Designing a minibinder for phosphopantetheine adenylyltransferase

The target is phosphopantetheine adenylyltransferase, an enzyme of coenzyme A synthesis, from an Oscillospiraceae bacterium.

Target sequence: MKTAIVTGSFDPITTGHEDLIRRAAAIFDKVVIVIVANTEKQSGMFCAKDRLLFAEKLAEHLTAEGAGQVEAMLYGGLTSEAAHLAEAKFIVRGIRNASDFDYEYGLANIMKRFDRELETVFIPSAPQLSCVSATYVRELLKYGFSLDGAVPECIAALVRERFERK

Starting binder, 78 residues: SRKPLKNPYRKLTEGELERIAKKMADEFGLDEESVLYALREGADDLNNDALVDAVAYVRGLDREDLDTIVDIFEEVMS

The predicted pose of the binder on its target:
Amino acid sequence: MKTAIVTGSFDPITTGHEDLIRRAAAIFDKVVIVIVANTEKQSGMFCAKDRLLFAEKLAEHLTAEGAGQVEAMLYGGLTSEAAHLAEAKFIVRGIRNASDFDYEYGLANIMKRFDRELETVFIPSAPQLSCVSATYVRELLKYGFSLDGAVPECIAALVRERFERK
Amino acid sequence: SRKPLKNPYRKLTEGELERIAKKMADEFGLDEESVLYALREGADDLNNDALVDAVAYVRGLDREDLDTIVDIFEEVMS
Repeated sequence: MKTAIVTGSFDPITTGHEDLIRRAAAIFDKVVIVIVANTEKQSGMFCAKDRLLFAEKLAEHLTAEGAGQVEAMLYGGLTSEAAHLAEAKFIVRGIRNASDFDYEYGLANIMKRFDRELETVFIPSAPQLSCVSATYVRELLKYGFSLDGAVPECIAALVRERFERK
Repeated sequence: SRKPLKNPYRKLTEGELERIAKKMADEFGLDEESVLYALREGADDLNNDALVDAVAYVRGLDREDLDTIVDIFEEVMS
């Protein structure tokens, strides 16, 4: 069984993340979305529990549509520890351009200092999604703009509702 | 690409590493001890720009978080 993790703050999870996770799910037997957060700390626009809920709904949606087995977890420690807990030997990272590749390539070897068996796999981002980021989504929310194309459709209403409860 | 640090070759003290770890843990909702461990593992042989990148990477943070990490380093180092 080949399990991969995809890590991030996911504040909130975006269509860029969705594309990466969907494509990873087509390659690996299981993909675990790791929200790098700890429930005992307050940070970011969305609390850790809400970020986990968004990711769980996306995971459920992707699994139900037949993309592959997708799960989500919170973990506030090292990436290597999260990979161990998920029983994952792979981490999947998106790259948008040569600058991303230079950054990611140099750092994949550093990850080996923490877990020699954790392999980094790169997936090139779809060009039309390269401008979508959690920061961009947070700006859309702040100004009351549509989330279309920026947040996965299956969670867009939930994301807006949780932002507005604040 | 992210903002570079003003003093990438200055050696960080243990106290500075501890303060960086606390600020990152508070900012990103992370386990402070795990951030500090990652900083310590890199501080021996990485310049501070490389250390920013390495700690973000091993903590699973996104590239968009790097400018915030730089700001934390700059605040502690100033």

The site includes the target's helical stretch from Ser99 to Phe114, loops around Asn38 and Gly77, and the region near Ser9 and Thr135. Every structure and binding outcome here is predicted, and none is measured. Each trial makes one substitution in the binder's working design, which changes only when computed binding goes up.

1. What does glutamine in place of Glu16 do? Computed binding stays about level. Neither side chain at this first-helix position keeps a steady contact with the target, so the charge probably matters little.

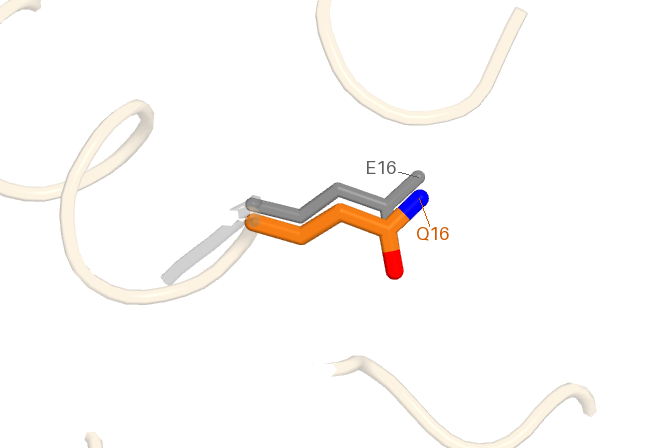
Glutamine in place of Glu16, with the old side chain gray and the new one orange; target residues, blue in these close-ups, are too distant to appear. In every panel, a dashed line is a polar contact in that particular model; some don't hold up in repeat predictions, and the text doesn't count them.

2. How does asparagine in place of Tyr57 fare? Computed binding goes down. From the third helix, tyrosine lies against the target's Arg93, Leu107, Ala108 and Met111 and hydrogen bonds to its Thr120. Asparagine keeps only Leu107, and is probably too small and polar for this largely nonpolar patch.

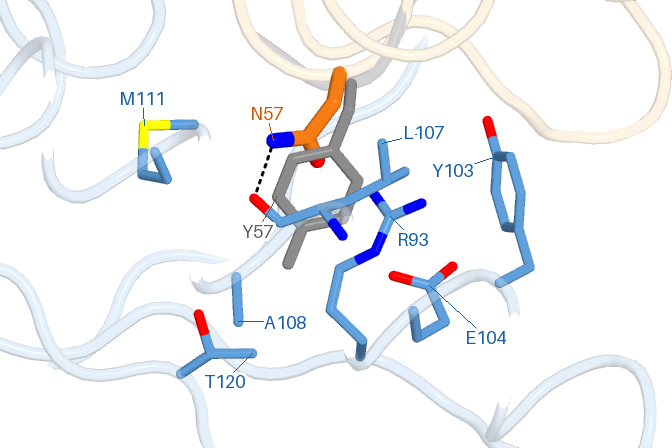
Asparagine in place of Tyr57, with target residues including Arg93, Leu107, Met111 and Thr120.

3. What follows from glutamine in place of Asp62? Computed binding drops. This loop aspartate only skims the target's Thr7 to Phe10 and His17. Glutamine adds a hydrogen bond to the target's Thr7 backbone, while the binder's Asp53 loses touch with the target's Leu107. The shorter, charged side chain may fit better, though the contacts leave the cause unclear.

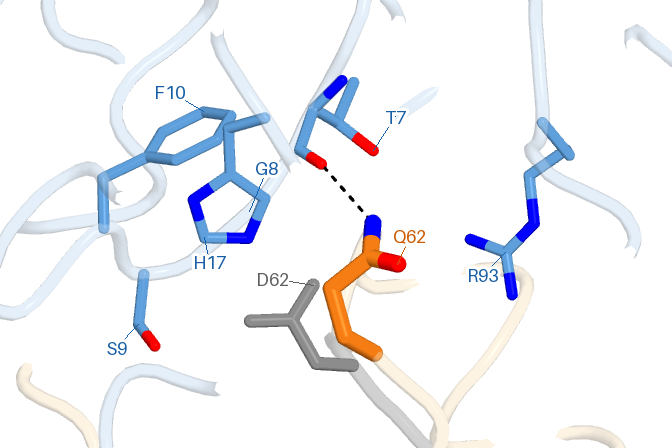
Glutamine in place of Asp62, beside the target's Thr7 to Phe10, His17 and Arg93.

4. What happens with leucine in place of Gly29? Computed binding goes down. Leucine preserves this loop's backbone hydrogen bond with the target's Asn38 and adds contacts with its Ala37, Lys41, Gln42 and Ser43. Those gains do not explain a decline, but the loop may need a backbone shape that glycine adopts more easily.

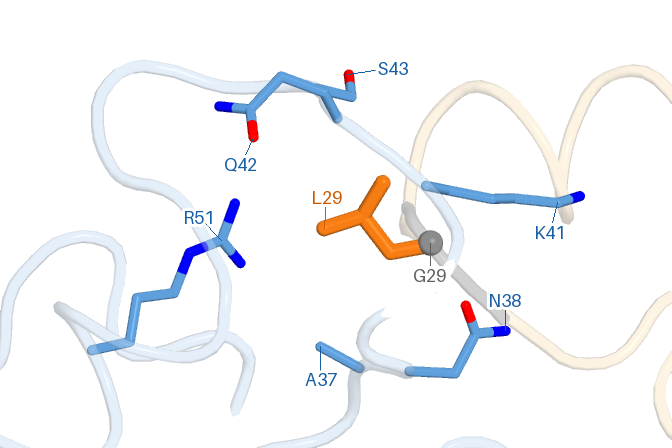
Leucine in place of Gly29, near the target's Ala37, Asn38 and Lys41 to Ser43.

5. Does glutamate in place of Asp53 change anything? It lowers computed binding. Aspartate, in the third helix, rests against the target's Tyr103 and Leu107, whereas glutamate keeps only Tyr103. The binder's Asp31 also loses its hydrogen bond to the target's Asn38. Since the charge is unchanged, the extra length is the likely problem.

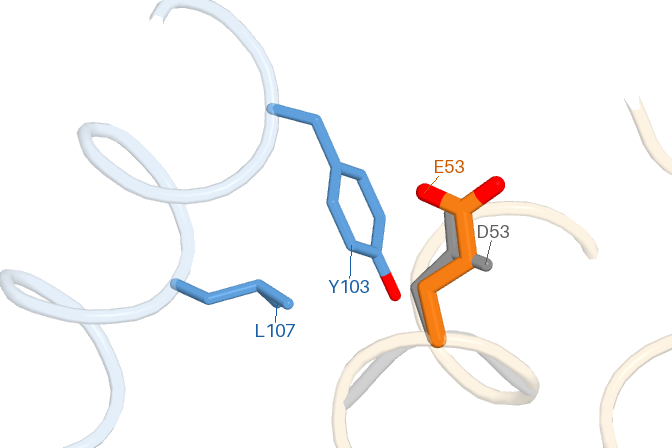
Glutamate in place of Asp53, with the target's Tyr103 and Leu107.

6. What is the effect of histidine in place of Arg63? Computed binding falls. This fourth-helix arginine forms a salt bridge with the target's Asp100 and lies against its Tyr103. Histidine still touches both and hydrogen bonds to the target's Asp100 and Glu104, but the salt bridge is gone. A positive charge seems worthwhile here, even with the target's Arg96 nearby.

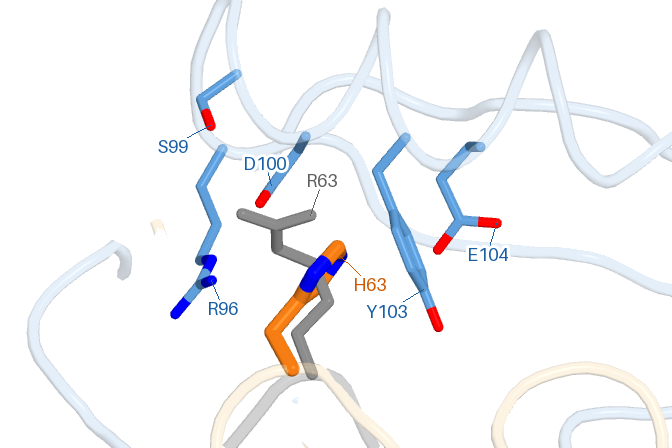
Histidine in place of Arg63, among target residues including Arg96, Asp100, Tyr103 and Glu104.

7. How does the design respond to histidine in place of Val58? Its computed binding goes down. Both residues hydrogen bond through their third-helix backbone to the target's Thr79, but histidine trades valine's contact with the target's Phe114 for one with Leu78. The binder's Gly60 also loses its backbone bond with the target's Gly8. A compact nonpolar side chain probably sits better here than a polar ring.

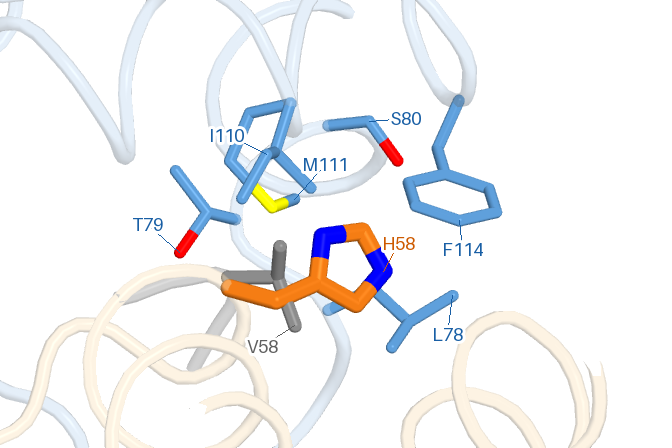
Histidine in place of Val58, with target residues including Leu78, Thr79, Met111 and Phe114.

8. What comes of isoleucine in place of Ser34? The result is lower computed binding. Both side chains reach from the second helix to the target's Gly77 and Leu78, but with isoleucine the binder's Asp31 loses its backbone bond and close contact with the target's Gly76. The branched bulk may push the neighboring loop away.

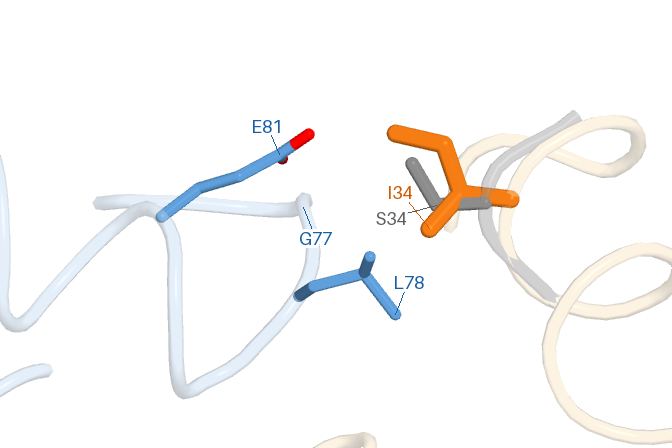
Isoleucine in place of Ser34, beside the target's Gly77, Leu78 and Glu81.

9. What about phenylalanine in place of Gly29? Computed binding declines. The backbone bond with the target's Asn38 survives, and the ring meets its Lys41 and Gln42. Despite some gains elsewhere, the binder's Asp26 loses its salt bridge with Lys41, and its Asp31 loses the hydrogen bond to Asn38. Together with the leucine trial, this suggests that the loop tolerates bulk poorly.

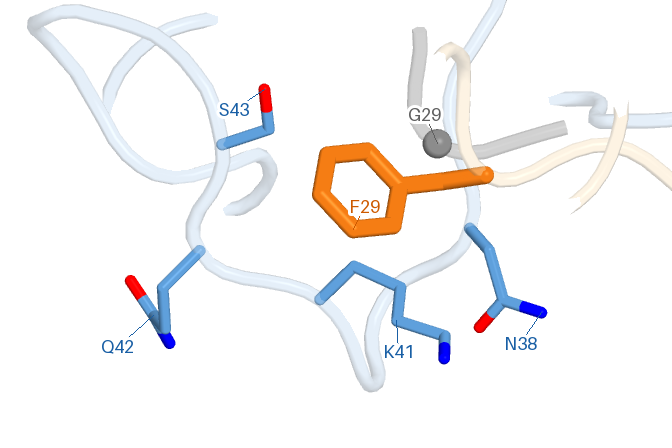
Phenylalanine in place of Gly29, near the target's Asn38 and Lys41 to Ser43.

10. What does leucine in place of Gly42 do? Computed binding goes up sharply, and leucine enters the working design. Glycine, in the second helix, only grazes the target's Arg113, while leucine settles against its Phe114. Covering that aromatic ring probably buries more nonpolar surface, and leucine may also steady the helix, which glycine tends to loosen.

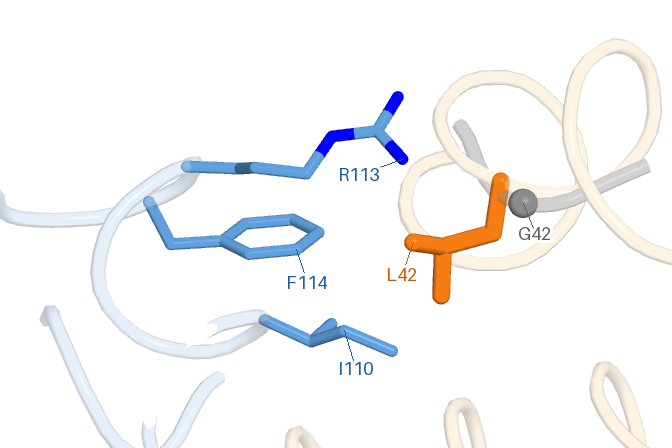
Leucine in place of Gly42, with the target's Ile110, Arg113 and Phe114.

11. How does methionine in place of Leu61 fare? Computed binding hardly moves. This loop leucine only brushes the target's Ser9, Val36 and Arg93, and methionine brushes Arg93 alone. Neither seems to add much to the interface.

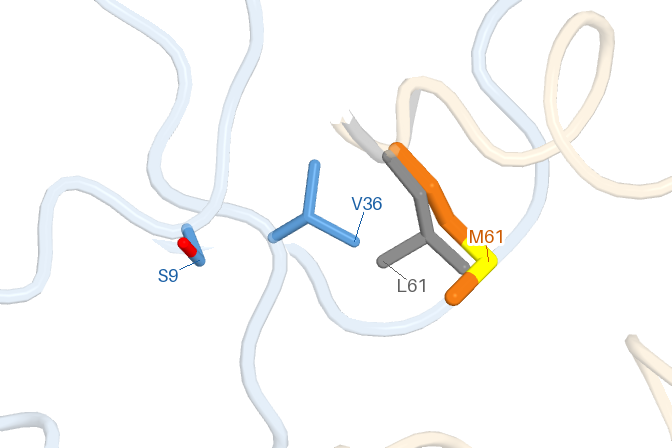
Methionine in place of Leu61, near the target's Ser9 and Val36.

12. What happens with phenylalanine in place of Arg63? Computed binding goes down. In the current working design, arginine forms salt bridges with the target's Asp100 and Glu104 and hydrogen bonds to its Gly94 backbone. Phenylalanine can do neither, and has only glancing contact with the target's Arg96, Asp100 and Tyr103. As with histidine, the missing charge is a likely cause.

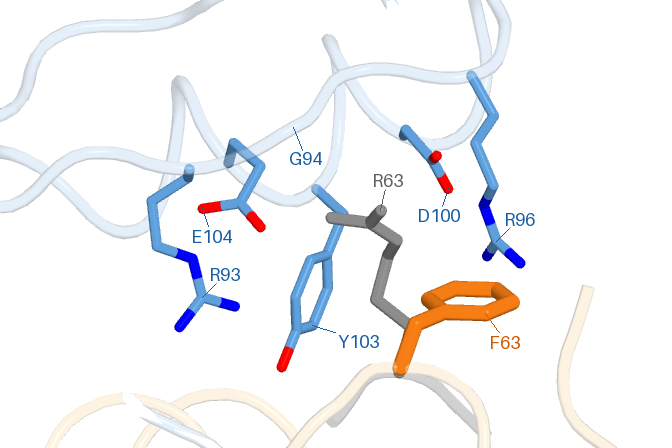
Phenylalanine in place of Arg63, among target residues including Gly94, Asp100, Tyr103 and Glu104.

13. Does asparagine in place of Asp31 change anything? Computed binding is essentially unchanged. Asparagine keeps this loop residue's hydrogen bonds with the target's Asn38 and Gly76 and still lies along Gly76 and Gly77, although a bond to the Gly77 backbone disappears. Shape and hydrogen bonding appear to count for more than charge.

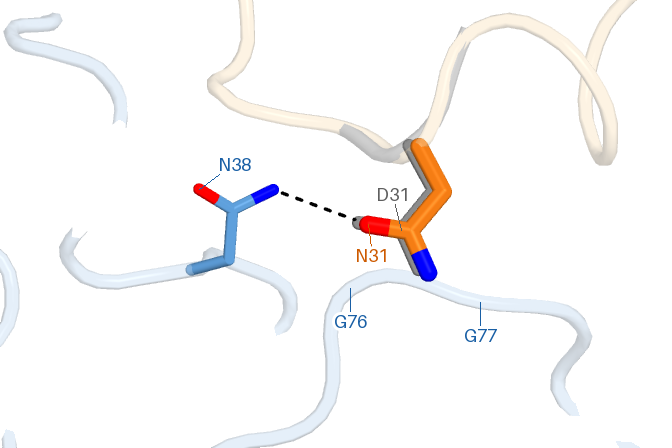
Asparagine in place of Asp31, with the target's Asn38, Gly76 and Gly77.

14. What follows from arginine in place of Ala54? Computed binding drops. This third-helix alanine rests on the target's Ile110. Arginine touches Leu107 as well, but the binder's Asp53 loses its contact with that leucine and its backbone bond to the target's Tyr103. A long, charged side chain probably crowds this nonpolar surface.

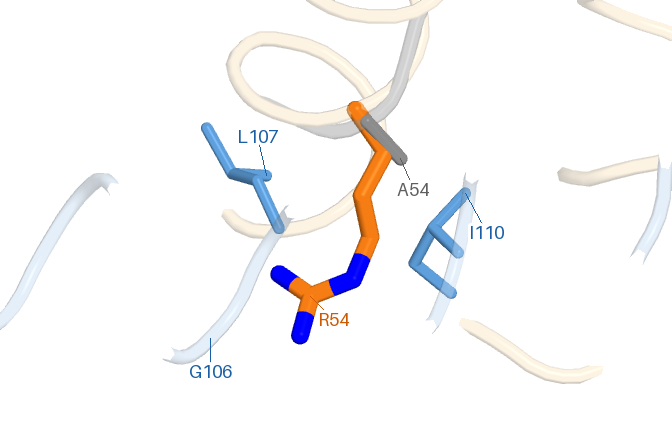
Arginine in place of Ala54, against the target's Gly106, Leu107 and Ile110.

15. What is the effect of methionine in place of Arg59? Computed binding goes up, so methionine joins the working design. At the end of the third helix, it gives up arginine's hydrogen bonds to the backbone of the target's Gly76 and Gly77 but still lies against Gly77 and Leu78. The binder's Leu46 also comes to touch the target's Ile110. Burying an uncharged chain may cost less, outweighing the lost bonds.

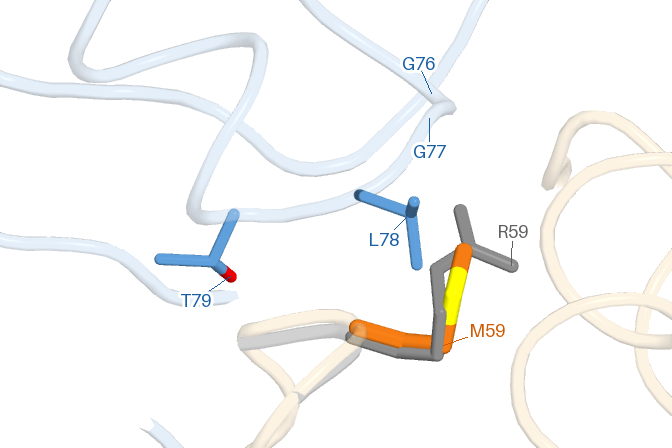
Methionine in place of Arg59, beside the target's Gly76 to Thr79.

16. What comes of lysine in place of Pro4? Computed binding holds about steady. The position lies in a loop near the start of the binder, where neither residue makes lasting contact with the target.

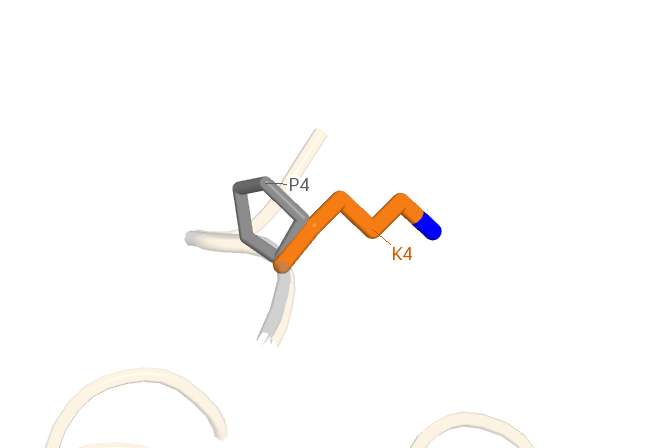
Lysine in place of Pro4, with no target residue close enough to be drawn.

17. How does the design respond to tyrosine in place of Glu27? There is little change in computed binding. Both side chains only graze the target's Ser43 from the first helix, so the ring apparently finds little to cover.

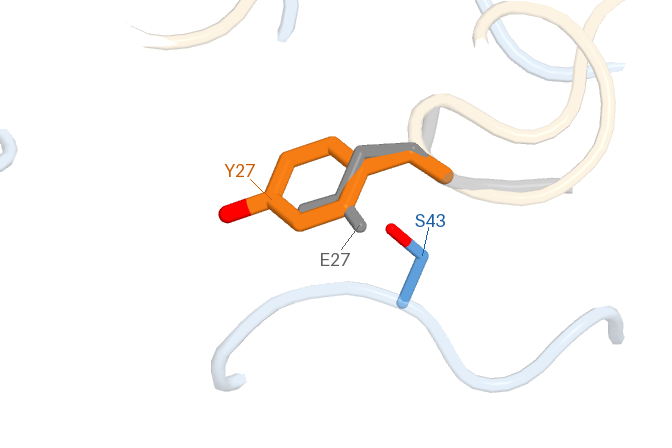
Tyrosine in place of Glu27, near the target's Ser43.

18. What does leucine in place of Tyr57 do? It leaves computed binding about the same. Leucine loses the hydrogen bond to the target's Thr120 and the contact with Ala108, but keeps Arg93, Leu107 and Met111 and adds Ile110. Set beside the asparagine trial, this suggests that nonpolar bulk matters more than tyrosine's hydroxyl.

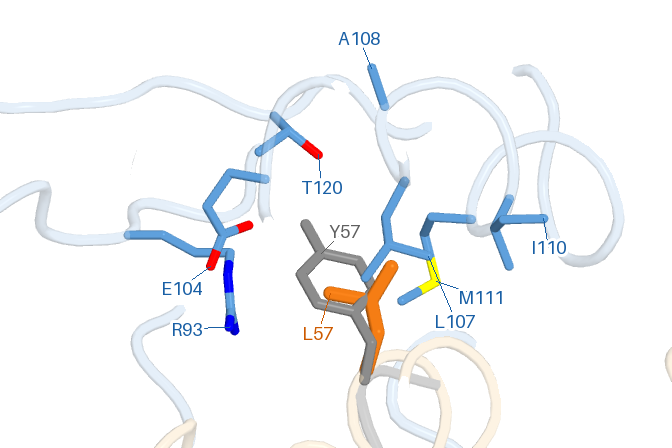
Leucine in place of Tyr57, with target residues including Arg93, Leu107, Ile110 and Met111.

The best design overall carries leucine in place of Gly42 and methionine in place of Arg59. Its computed binding is far above that of the start, and its interface is predicted with confidence.

Final binder: SRKPLKNPYRKLTEGELERIAKKMADEFGLDEESVLYALRELADDLNNDALVDAVAYVMGLDREDLDTIVDIFEEVMS

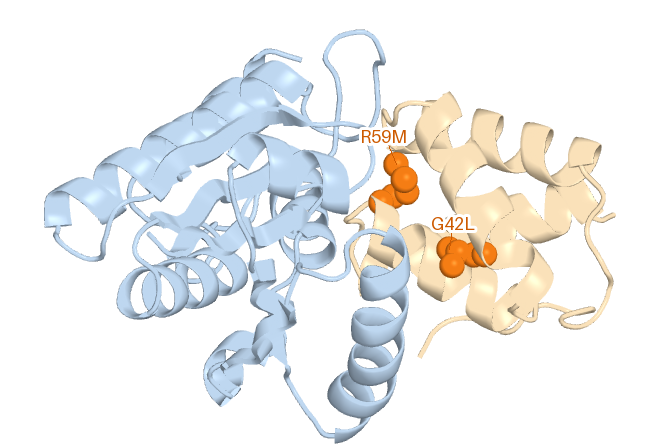
The whole final complex, with the target pale blue, the binder pale orange and the side chains that differ from the start as orange spheres.

For this target, the predictions favor nonpolar cover over its Leu107, Ile110, Met111 and Phe114. On the binder, that means leucine at 42, a small alanine at 54, a large side chain such as tyrosine or leucine at 57, and a compact valine at 58. Beside the target's Gly77 and Leu78, they favor methionine over arginine at binder position 59.

Around that core, the predictions favor the binder's Arg63 facing the target's Asp100, short aspartates at binder positions 53 and 62, and aspartate or asparagine at 31 to hydrogen bond with the target's Asn38. They disfavor bulk at the binder's Gly29 and Ser34, arginine at 54, asparagine at 57, histidine at 58 and loss of the charge at 63. The substitutions tried at binder positions 4, 16, 27 and 61, which have little or no contact with the target, make no clear difference to computed binding.